# Substitutions in a nanobody against a Paenibacillus Hpt domain

The target was an Hpt domain-containing protein from an unclassified Paenibacillus, and the sequence used may be just one domain of it. The site spanned two helical stretches, roughly residues 25 to 40 and 98 to 113, and the loop that follows, offering hydrophobic side chains interspersed with charged ones.

Target sequence: MSEQDHERMQRILSKTKELFLRDAHSRTDVLLTAIALWEQKEVRHQELVDRVYAFAHSLKGLAYTVGCYEVHHLSEQIDSYSIQHSGAWTELSVNELMAQVHELLAELEREWRKAGLVAEGTA

Starting nanobody, 124 residues: QVQLVESGGGLVQAGGSLRLSCAASRRAYVILAAAWFRQAPGKEREFVAKISLSDDTTTYGDSVKGRFTISRDKGKNTVYLQMDSLKPEDTAVYYCAAAYLFSWSNAPESFQYWGQGTQVTVSS

Here is the predicted structure of the unmutated complex.
Amino acid sequence: MSEQDHERMQRILSKTKELFLRDAHSRTDVLLTAIALWEQKEVRHQELVDRVYAFAHSLKGLAYTVGCYEVHHLSEQIDSYSIQHSGAWTELSVNELMAQVHELLAELEREWRKAGLVAEGTA
Amino acid sequence: QVQLVESGGGLVQAGGSLRLSCAASRRAYVILAAAWFRQAPGKEREFVAKISLSDDTTTYGDSVKGRFTISRDKGKNTVYLQMDSLKPEDTAVYYCAAAYLFSWSNAPESFQYWGQGTQVTVSS
Repeated sequence: MSEQDHERMQRILSKTKELFLRDAHSRTDVLLTAIALWEQKEVRHQELVDRVYAFAHSLKGLAYTVGCYEVHHLSEQIDSYSIQHSGAWTELSVNELMAQVHELLAELEREWRKAGLVAEGTA
Repeated sequence: QVQLVESGGGLVQAGGSLRLSCAASRRAYVILAAAWFRQAPGKEREFVAKISLSDDTTTYGDSVKGRFTISRDKGKNTVYLQMDSLKPEDTAVYYCAAAYLFSWSNAPESFQYWGQGTQVTVSS
């Protein structure tokens, strides 16, 4: 691979990571709205869990490719936890899932900070 | 619902110190930031300090930098504001607040939960 080909590949990966992180930011805003509604009893446990699953699933594949390995790992854990859960979701079991969501969001914040993507305004 | 309760306010002479506490009614797993604001009579609420609940990163308002320290106790769901070298202009009602993300702005609109406030009065 030539030096020019290597430089081109690095620019593509950098742009792909930026797009991934901006998309993750948008998905996070949507998820936080659902969590707030769930806390207000306007969203059922299963509906919240379905949205958490979709969120984690959307991140896990591309996160590894763009080098966000801890995001990938935490997304995989949430994805697997949601699938392997048996029985009805209770407030307790949803809160256990939310502890994992907390760790994933904390890691996303670290990635956004490193990428300079924290300039989101209010609302 | 998470409820925030402030304590530790009171009357103190200029140059003195106070420590404010903010206790949460229960752990909120999704909340990643806690902050202090203050509001003096006739003024807008002013950002004082913010702490990340994931890694303890802190930020401070310019008027309190070097004199105030925000910290937390992970085991008690409690956040503190140590206020040293107090001045009469620090007189205000101090509010505890919590936000989903630490990366959100320091505007009051970014904070989802608020306490009722505790009065701090600094006499000359």

Residues are numbered sequentially along each chain, not by an antibody scheme. Every structure here, and every gain, loss or tie, is a computational estimate rather than a measurement.

In the starting model, the binder's CDR1 lay against the target's I35 and the helix running from N95 to A106. CDR2 formed a salt bridge from D55 to the target's R113, while CDR3 reached the target's L32, A36, E39, E109 and V118. Both chains have a leucine at position 32, and all substitutions refer to the binder.

## Trial 1: L32K

L32K was predicted to reduce affinity sharply compared with the running best, at this point the starting design. The binder's L32, in CDR1, had nestled against the target's H102, L105 and A106. With lysine there, the complex could not be modelled with confidence. Burying a charge against this largely nonpolar patch was probably too costly, even with the target's E109 nearby.

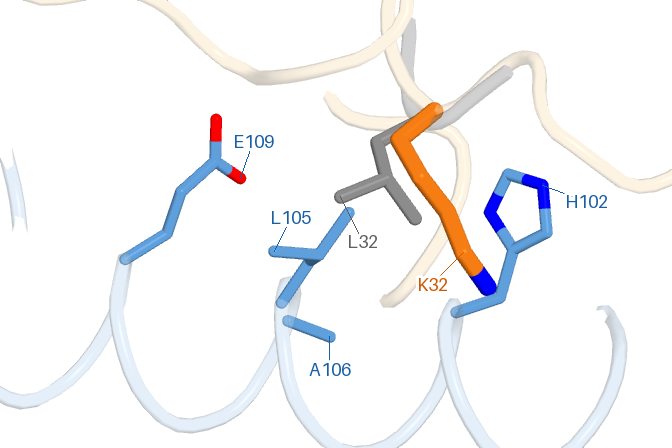
L32K beside the target's H102, L105, A106 and E109, with the old side chain in gray, the new one in orange and target residues in blue. Each close-up shows one of several predicted models, with close polar atoms joined by dashes; a bond that most other predictions lack is treated as absent in the text.

## Trial 2: S105T

Scoring placed S105T below the running best. Neither serine nor threonine at this CDR3 position kept a steady contact with the target. Elsewhere, the binder's L101 picked up the target's W112, while the binder's W104 lost the target's L32. The extra methyl group may have acted indirectly, by shifting the loop.

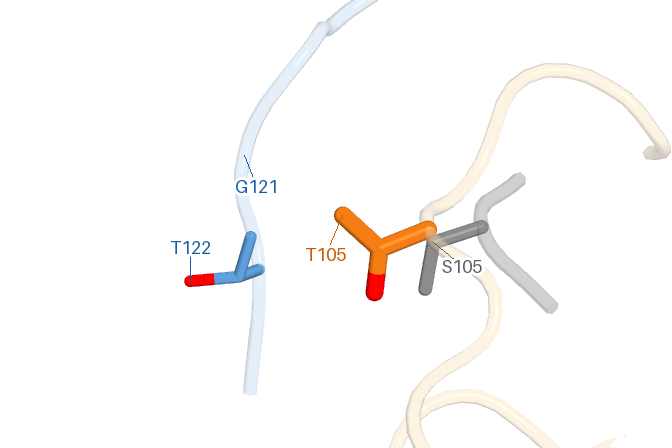
S105T with the target's G121 and T122.

## Trial 3: Y100K

Predicted affinity for the Y100K variant dropped steeply. In CDR3, Y100 had rested against the target's L32 and A36 and hydrogen bonded to its E39. The lysine variant had no reliable modelled position on the target. Although lysine could in principle pair with E39, it lacks a broad ring to cover the neighbouring hydrophobic surface.

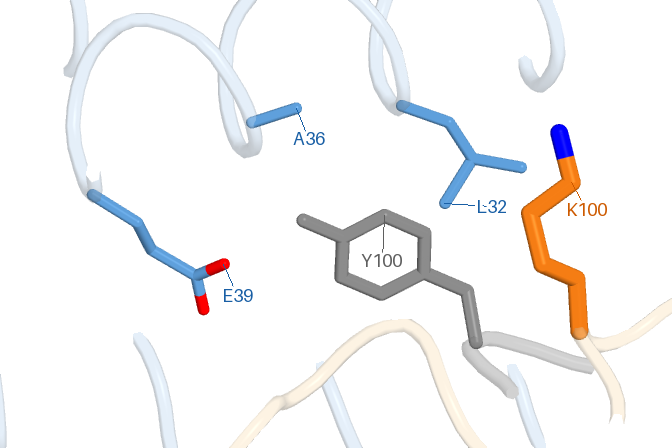
Y100K with the target's L32, A36 and E39.

## Trial 4: S105Y

S105Y was predicted to make a poorer binder than the running best. Where serine had no consistent contact, tyrosine only grazed the target's G121. The binder's S103 lost its side-chain hydrogen bond to the target's E109, and the binder's W104 traded the target's L32 for V118. Both replacements at 105 had thus pulled W104 off that leucine, suggesting that a small residue helped the loop sit well.

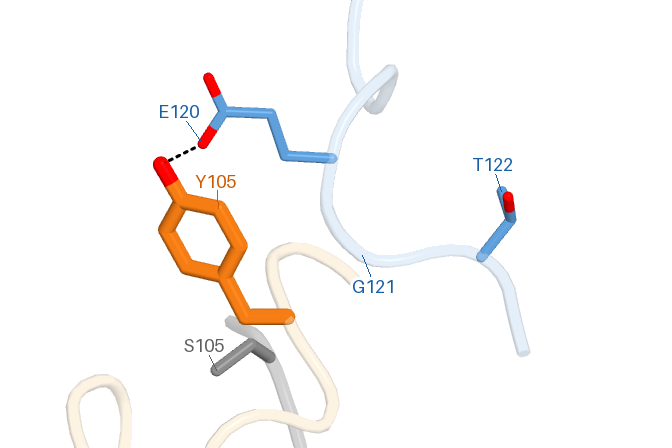
S105Y with the target's E120, G121 and T122.

## Trial 5: L32N

Compared with the running best, L32N was predicted to weaken binding greatly. Leucine's contacts with the target's H102, L105 and A106 gave way to a complex too uncertain to interpret. Asparagine is uncharged and close to leucine in size, so lysine's charge was unlikely to be the whole story. The patch appeared to disfavor polar side chains more generally.

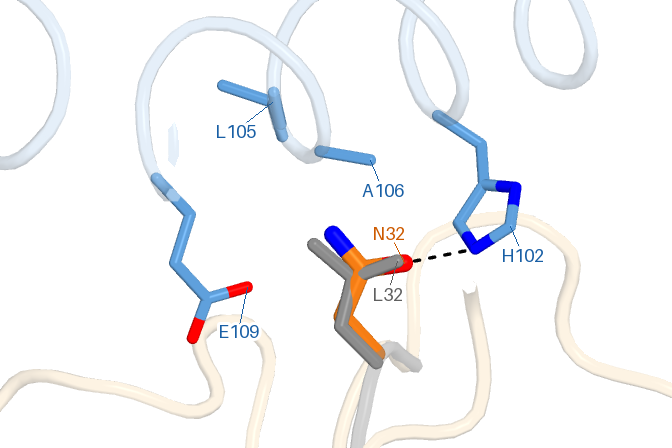
L32N with the target's H102, L105, A106 and E109.

## Trial 6: L32Y

L32Y landed far below the running best in predicted binding. Again, no trustworthy arrangement emerged to replace leucine's fit against the target's H102, L105 and A106. Tyrosine has plenty of nonpolar surface, but it is longer, flatter and tipped with a hydroxyl. The space probably restricted size as well as polarity.

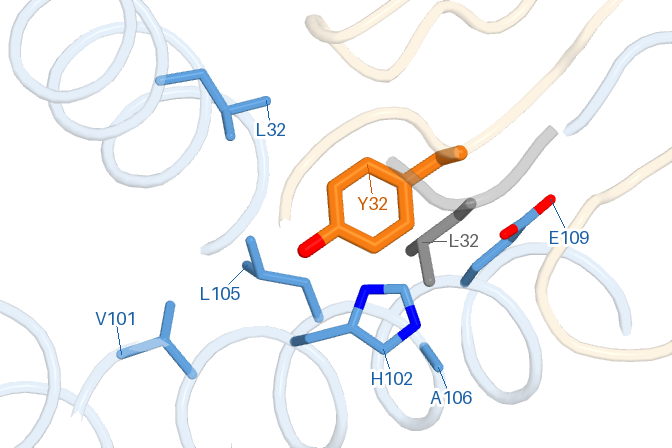
L32Y with the target's V101, H102, L105, A106 and E109.

## Trial 7: F102E

Predicted affinity fell heavily with F102E. In CDR3, F102 had used its backbone to hydrogen bond with the target's E109, and the glutamate variant could not be placed with confidence. Glutamate has the same backbone, so that bond alone did not explain the result. Repulsion from E109, or the loss of a ring that supported the loop, may have been responsible.

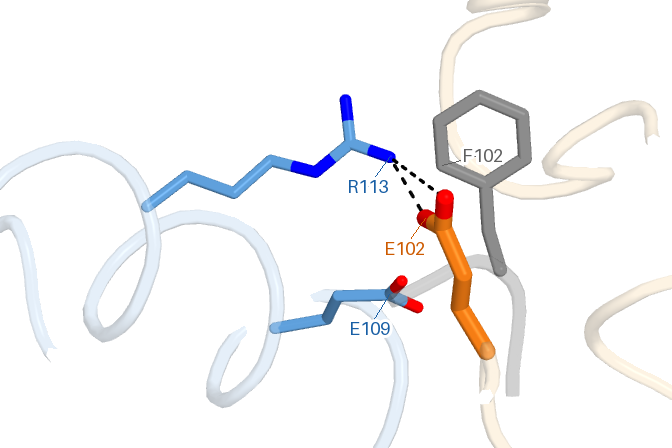
F102E with the target's E109 and R113.

## Trial 8: Y100W

Y100W was likely a poorer binder than the running best, according to the prediction. Tryptophan kept tyrosine's contacts with the target's L32 and A36 but lost the hydrogen bond to E39, and the binder's L101 gained the target's W112. The setback was milder than with lysine, suggesting that an aromatic ring did much of the work, while tyrosine's hydroxyl or smaller outline improved the fit.

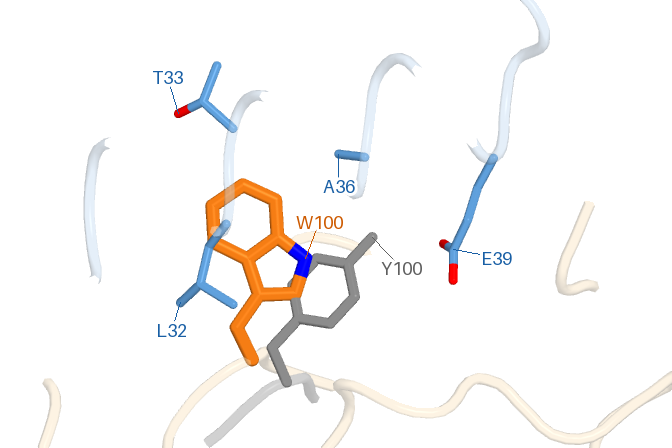
Y100W with the target's L32, T33, A36 and E39.

## Trial 9: Y29P

Y29P was predicted to enhance affinity, and it became the running best. In CDR1, Y29 had lain along the target's N95, M98 and A99, with a backbone hydrogen bond to H102. Proline kept M98, gave up the others and reached the target's E39. A compact residue may have let CDR1 settle better between the helical stretches, or proline's ring may have stiffened the loop.

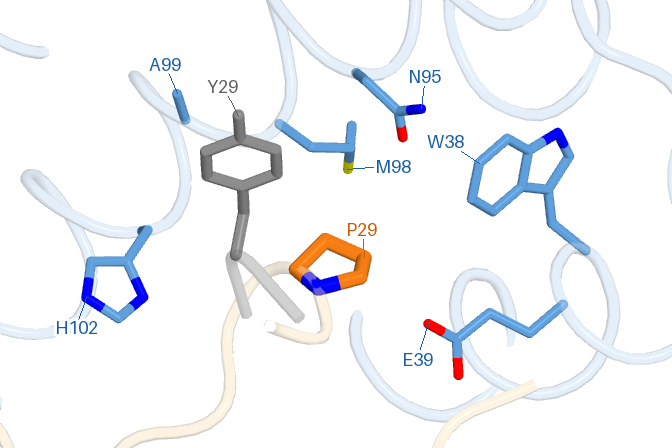
Y29P with the target's W38, E39, N95, M98, A99 and H102.

## Trial 10: T59N

Scoring put T59N about level with the running best, which now carried Y29P. Threonine at this CDR2 position had brushed the target's E120, and asparagine brushed G121 instead. Exchanging small polar residues at the rim of the interface apparently mattered little, and T59 stayed.

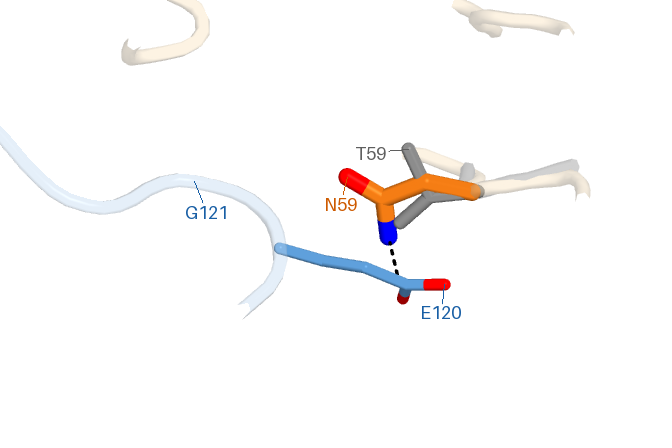
T59N with the target's E120 and G121.

## Trial 11: P29A

Predicted affinity for the P29A variant stayed about the same, so proline was kept. Like proline, alanine touched the target's M98, but it met E39 through a backbone hydrogen bond instead of packing. The binder's I31 gained a backbone hydrogen bond to the target's H102 and L101 gained its W112, while V30 lost its I35. Since alanine lacks proline's ring, small size seemed a better explanation than rigidity for the earlier gain.

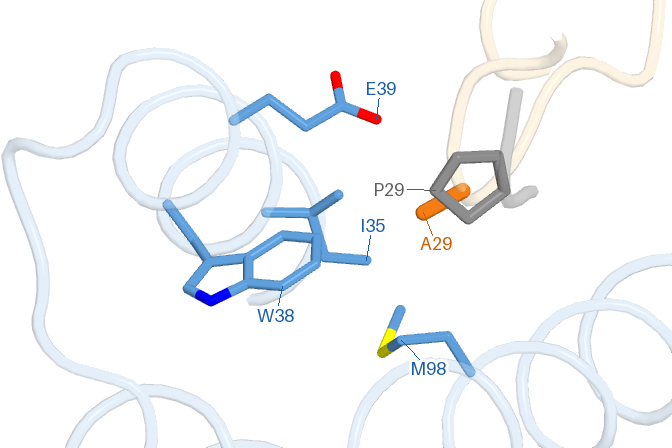
P29A with the target's I35, W38, E39 and M98.

## Trial 12: S103I

S103I came out as a better predicted binder and became the running best, with Y29P retained. In CDR3, serine had hydrogen bonded to the target's E109 through both backbone and side chain, and had touched V118. Isoleucine kept the backbone bond and pressed against the target's E109, W112 and R113. The binder's T57 also gained a hydrogen bond to R113, and its L101 met W112.

Glutamate and arginine have nonpolar stems beneath their charged tips. Covering those stems and the adjacent tryptophan plausibly outweighed the loss of serine's side-chain bond.

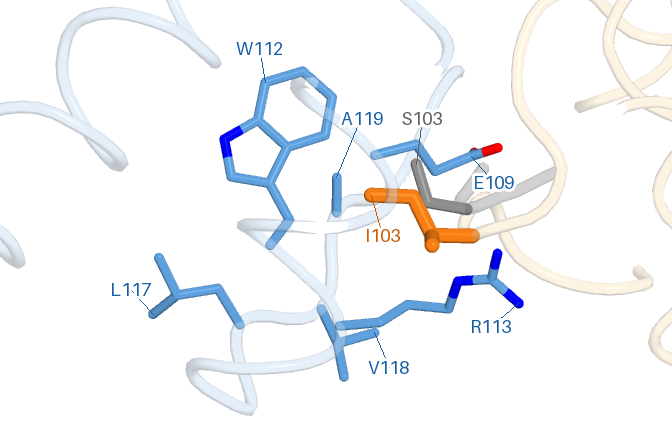
S103I with the target's E109, W112, R113 and V118.

## Trial 13: L32I

L32I was predicted to reduce affinity substantially relative to the running best. Isoleucine still touched the target's L105 and A106 but lost leucine's contact with H102. The two residues are isomers with similar hydrophobicity, so this result pointed to shape. Isoleucine branches closer to the backbone and probably could not fill the same space.

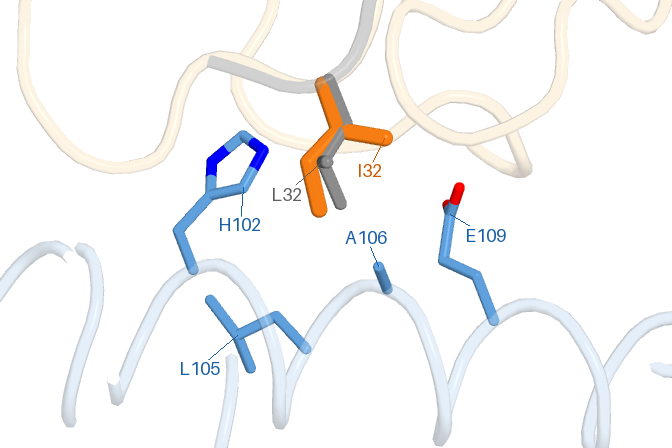
L32I with the target's H102, L105, A106 and E109.

## Trial 14: I31L

I31L scored roughly even with the running best and was not adopted. Both residues made only glancing contact with the target's H102. One place away from the binder's L32, exchanging the same isomers had little predicted effect, presumably because this side chain was hardly part of the interface.

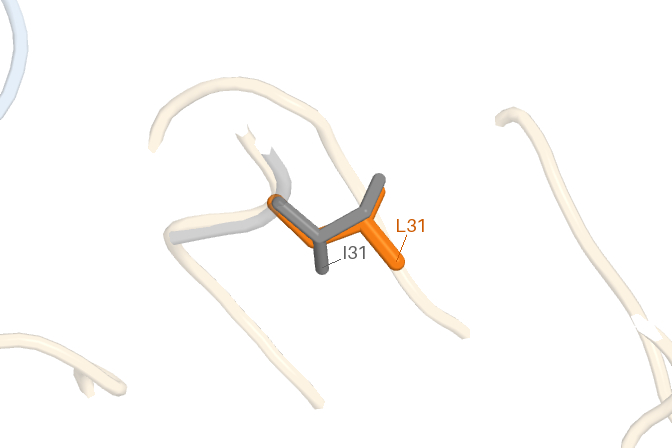
I31L, with no target residue close enough to be drawn.

## Trial 15: Y113N

Predicted affinity was essentially unchanged by Y113N, and tyrosine stayed. Y113, in CDR3, had hydrogen bonded to the target's E39, whereas the shorter asparagine made no lasting contact. That bond seemed to contribute little, as is common when water can satisfy the same polar groups.

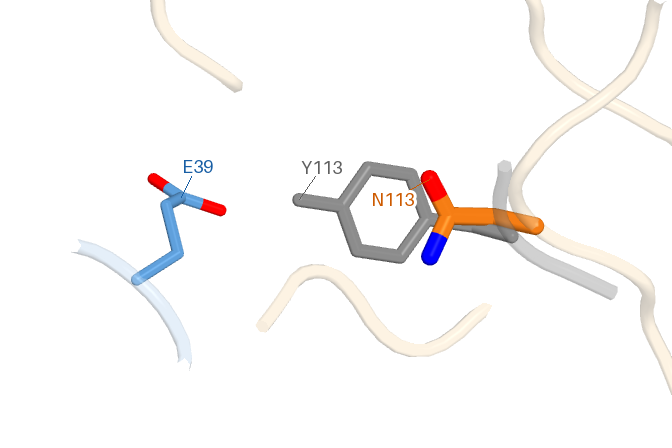
Y113N with the target's E39.

## Trial 16: S110T

S110T was predicted to bind about as well as the running best and was not carried forward. Serine at this CDR3 position had skimmed the target's G121, and threonine sat more firmly against it. Glycine offers little surface to bury, which may explain why closer contact brought no clear benefit.

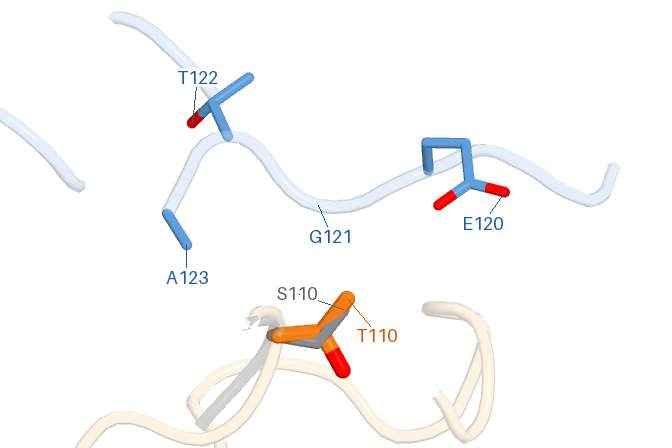
S110T with the target's E120, G121, T122 and A123.

## The best design and what the target wants

The best design was Y29P+S103I. It was predicted to bind far better than the start, though its modelled interface was only moderately confident.

Final sequence: QVQLVESGGGLVQAGGSLRLSCAASRRAPVILAAAWFRQAPGKEREFVAKISLSDDTTTYGDSVKGRFTISRDKGKNTVYLQMDSLKPEDTAVYYCAAAYLFIWSNAPESFQYWGQGTQVTVSS

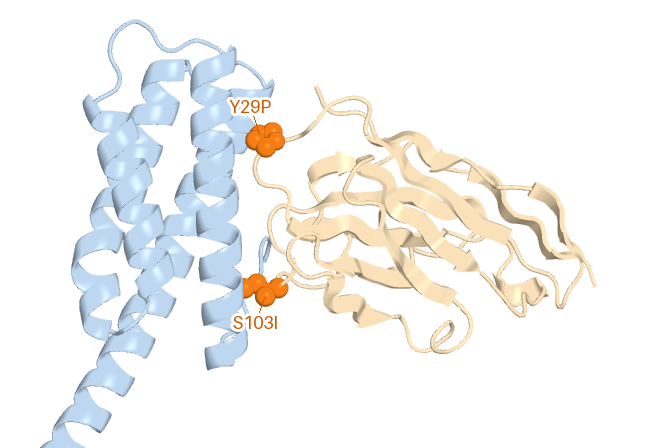
The whole final complex, with the target in pale blue, the binder in pale orange and the side chains changed by Y29P+S103I as orange spheres.

The predictions favored well-fitted hydrophobic contacts. Binder position 32 needed leucine against the target's H102, L105 and A106, with charged, polar, aromatic and even isomeric replacements all faring far worse. Position 100 preferred tyrosine over the target's L32 and A36, although its hydrogen bond to E39 was absent from the final model. Position 102 favored phenylalanine, which also leaned on the target's R113 in that model.

Position 103 did better with isoleucine covering the target's E109, W112 and R113, and position 29 with a small residue, proline or alanine, beside the target's E39 and M98. The binder's V30, D55, T57, L101 and W104 also contributed contacts but were never varied, so their preferences remained unknown. Positions 31, 59, 110 and 113 tolerated the substitutions tried.

The predictions argued against lysine at binder positions 32 and 100, glutamate at 102, and enlarging S105, even though that serine had no steady hold on the target. Overall, they favored matching the shape of the target's nonpolar surfaces over placing charges near its charged residues.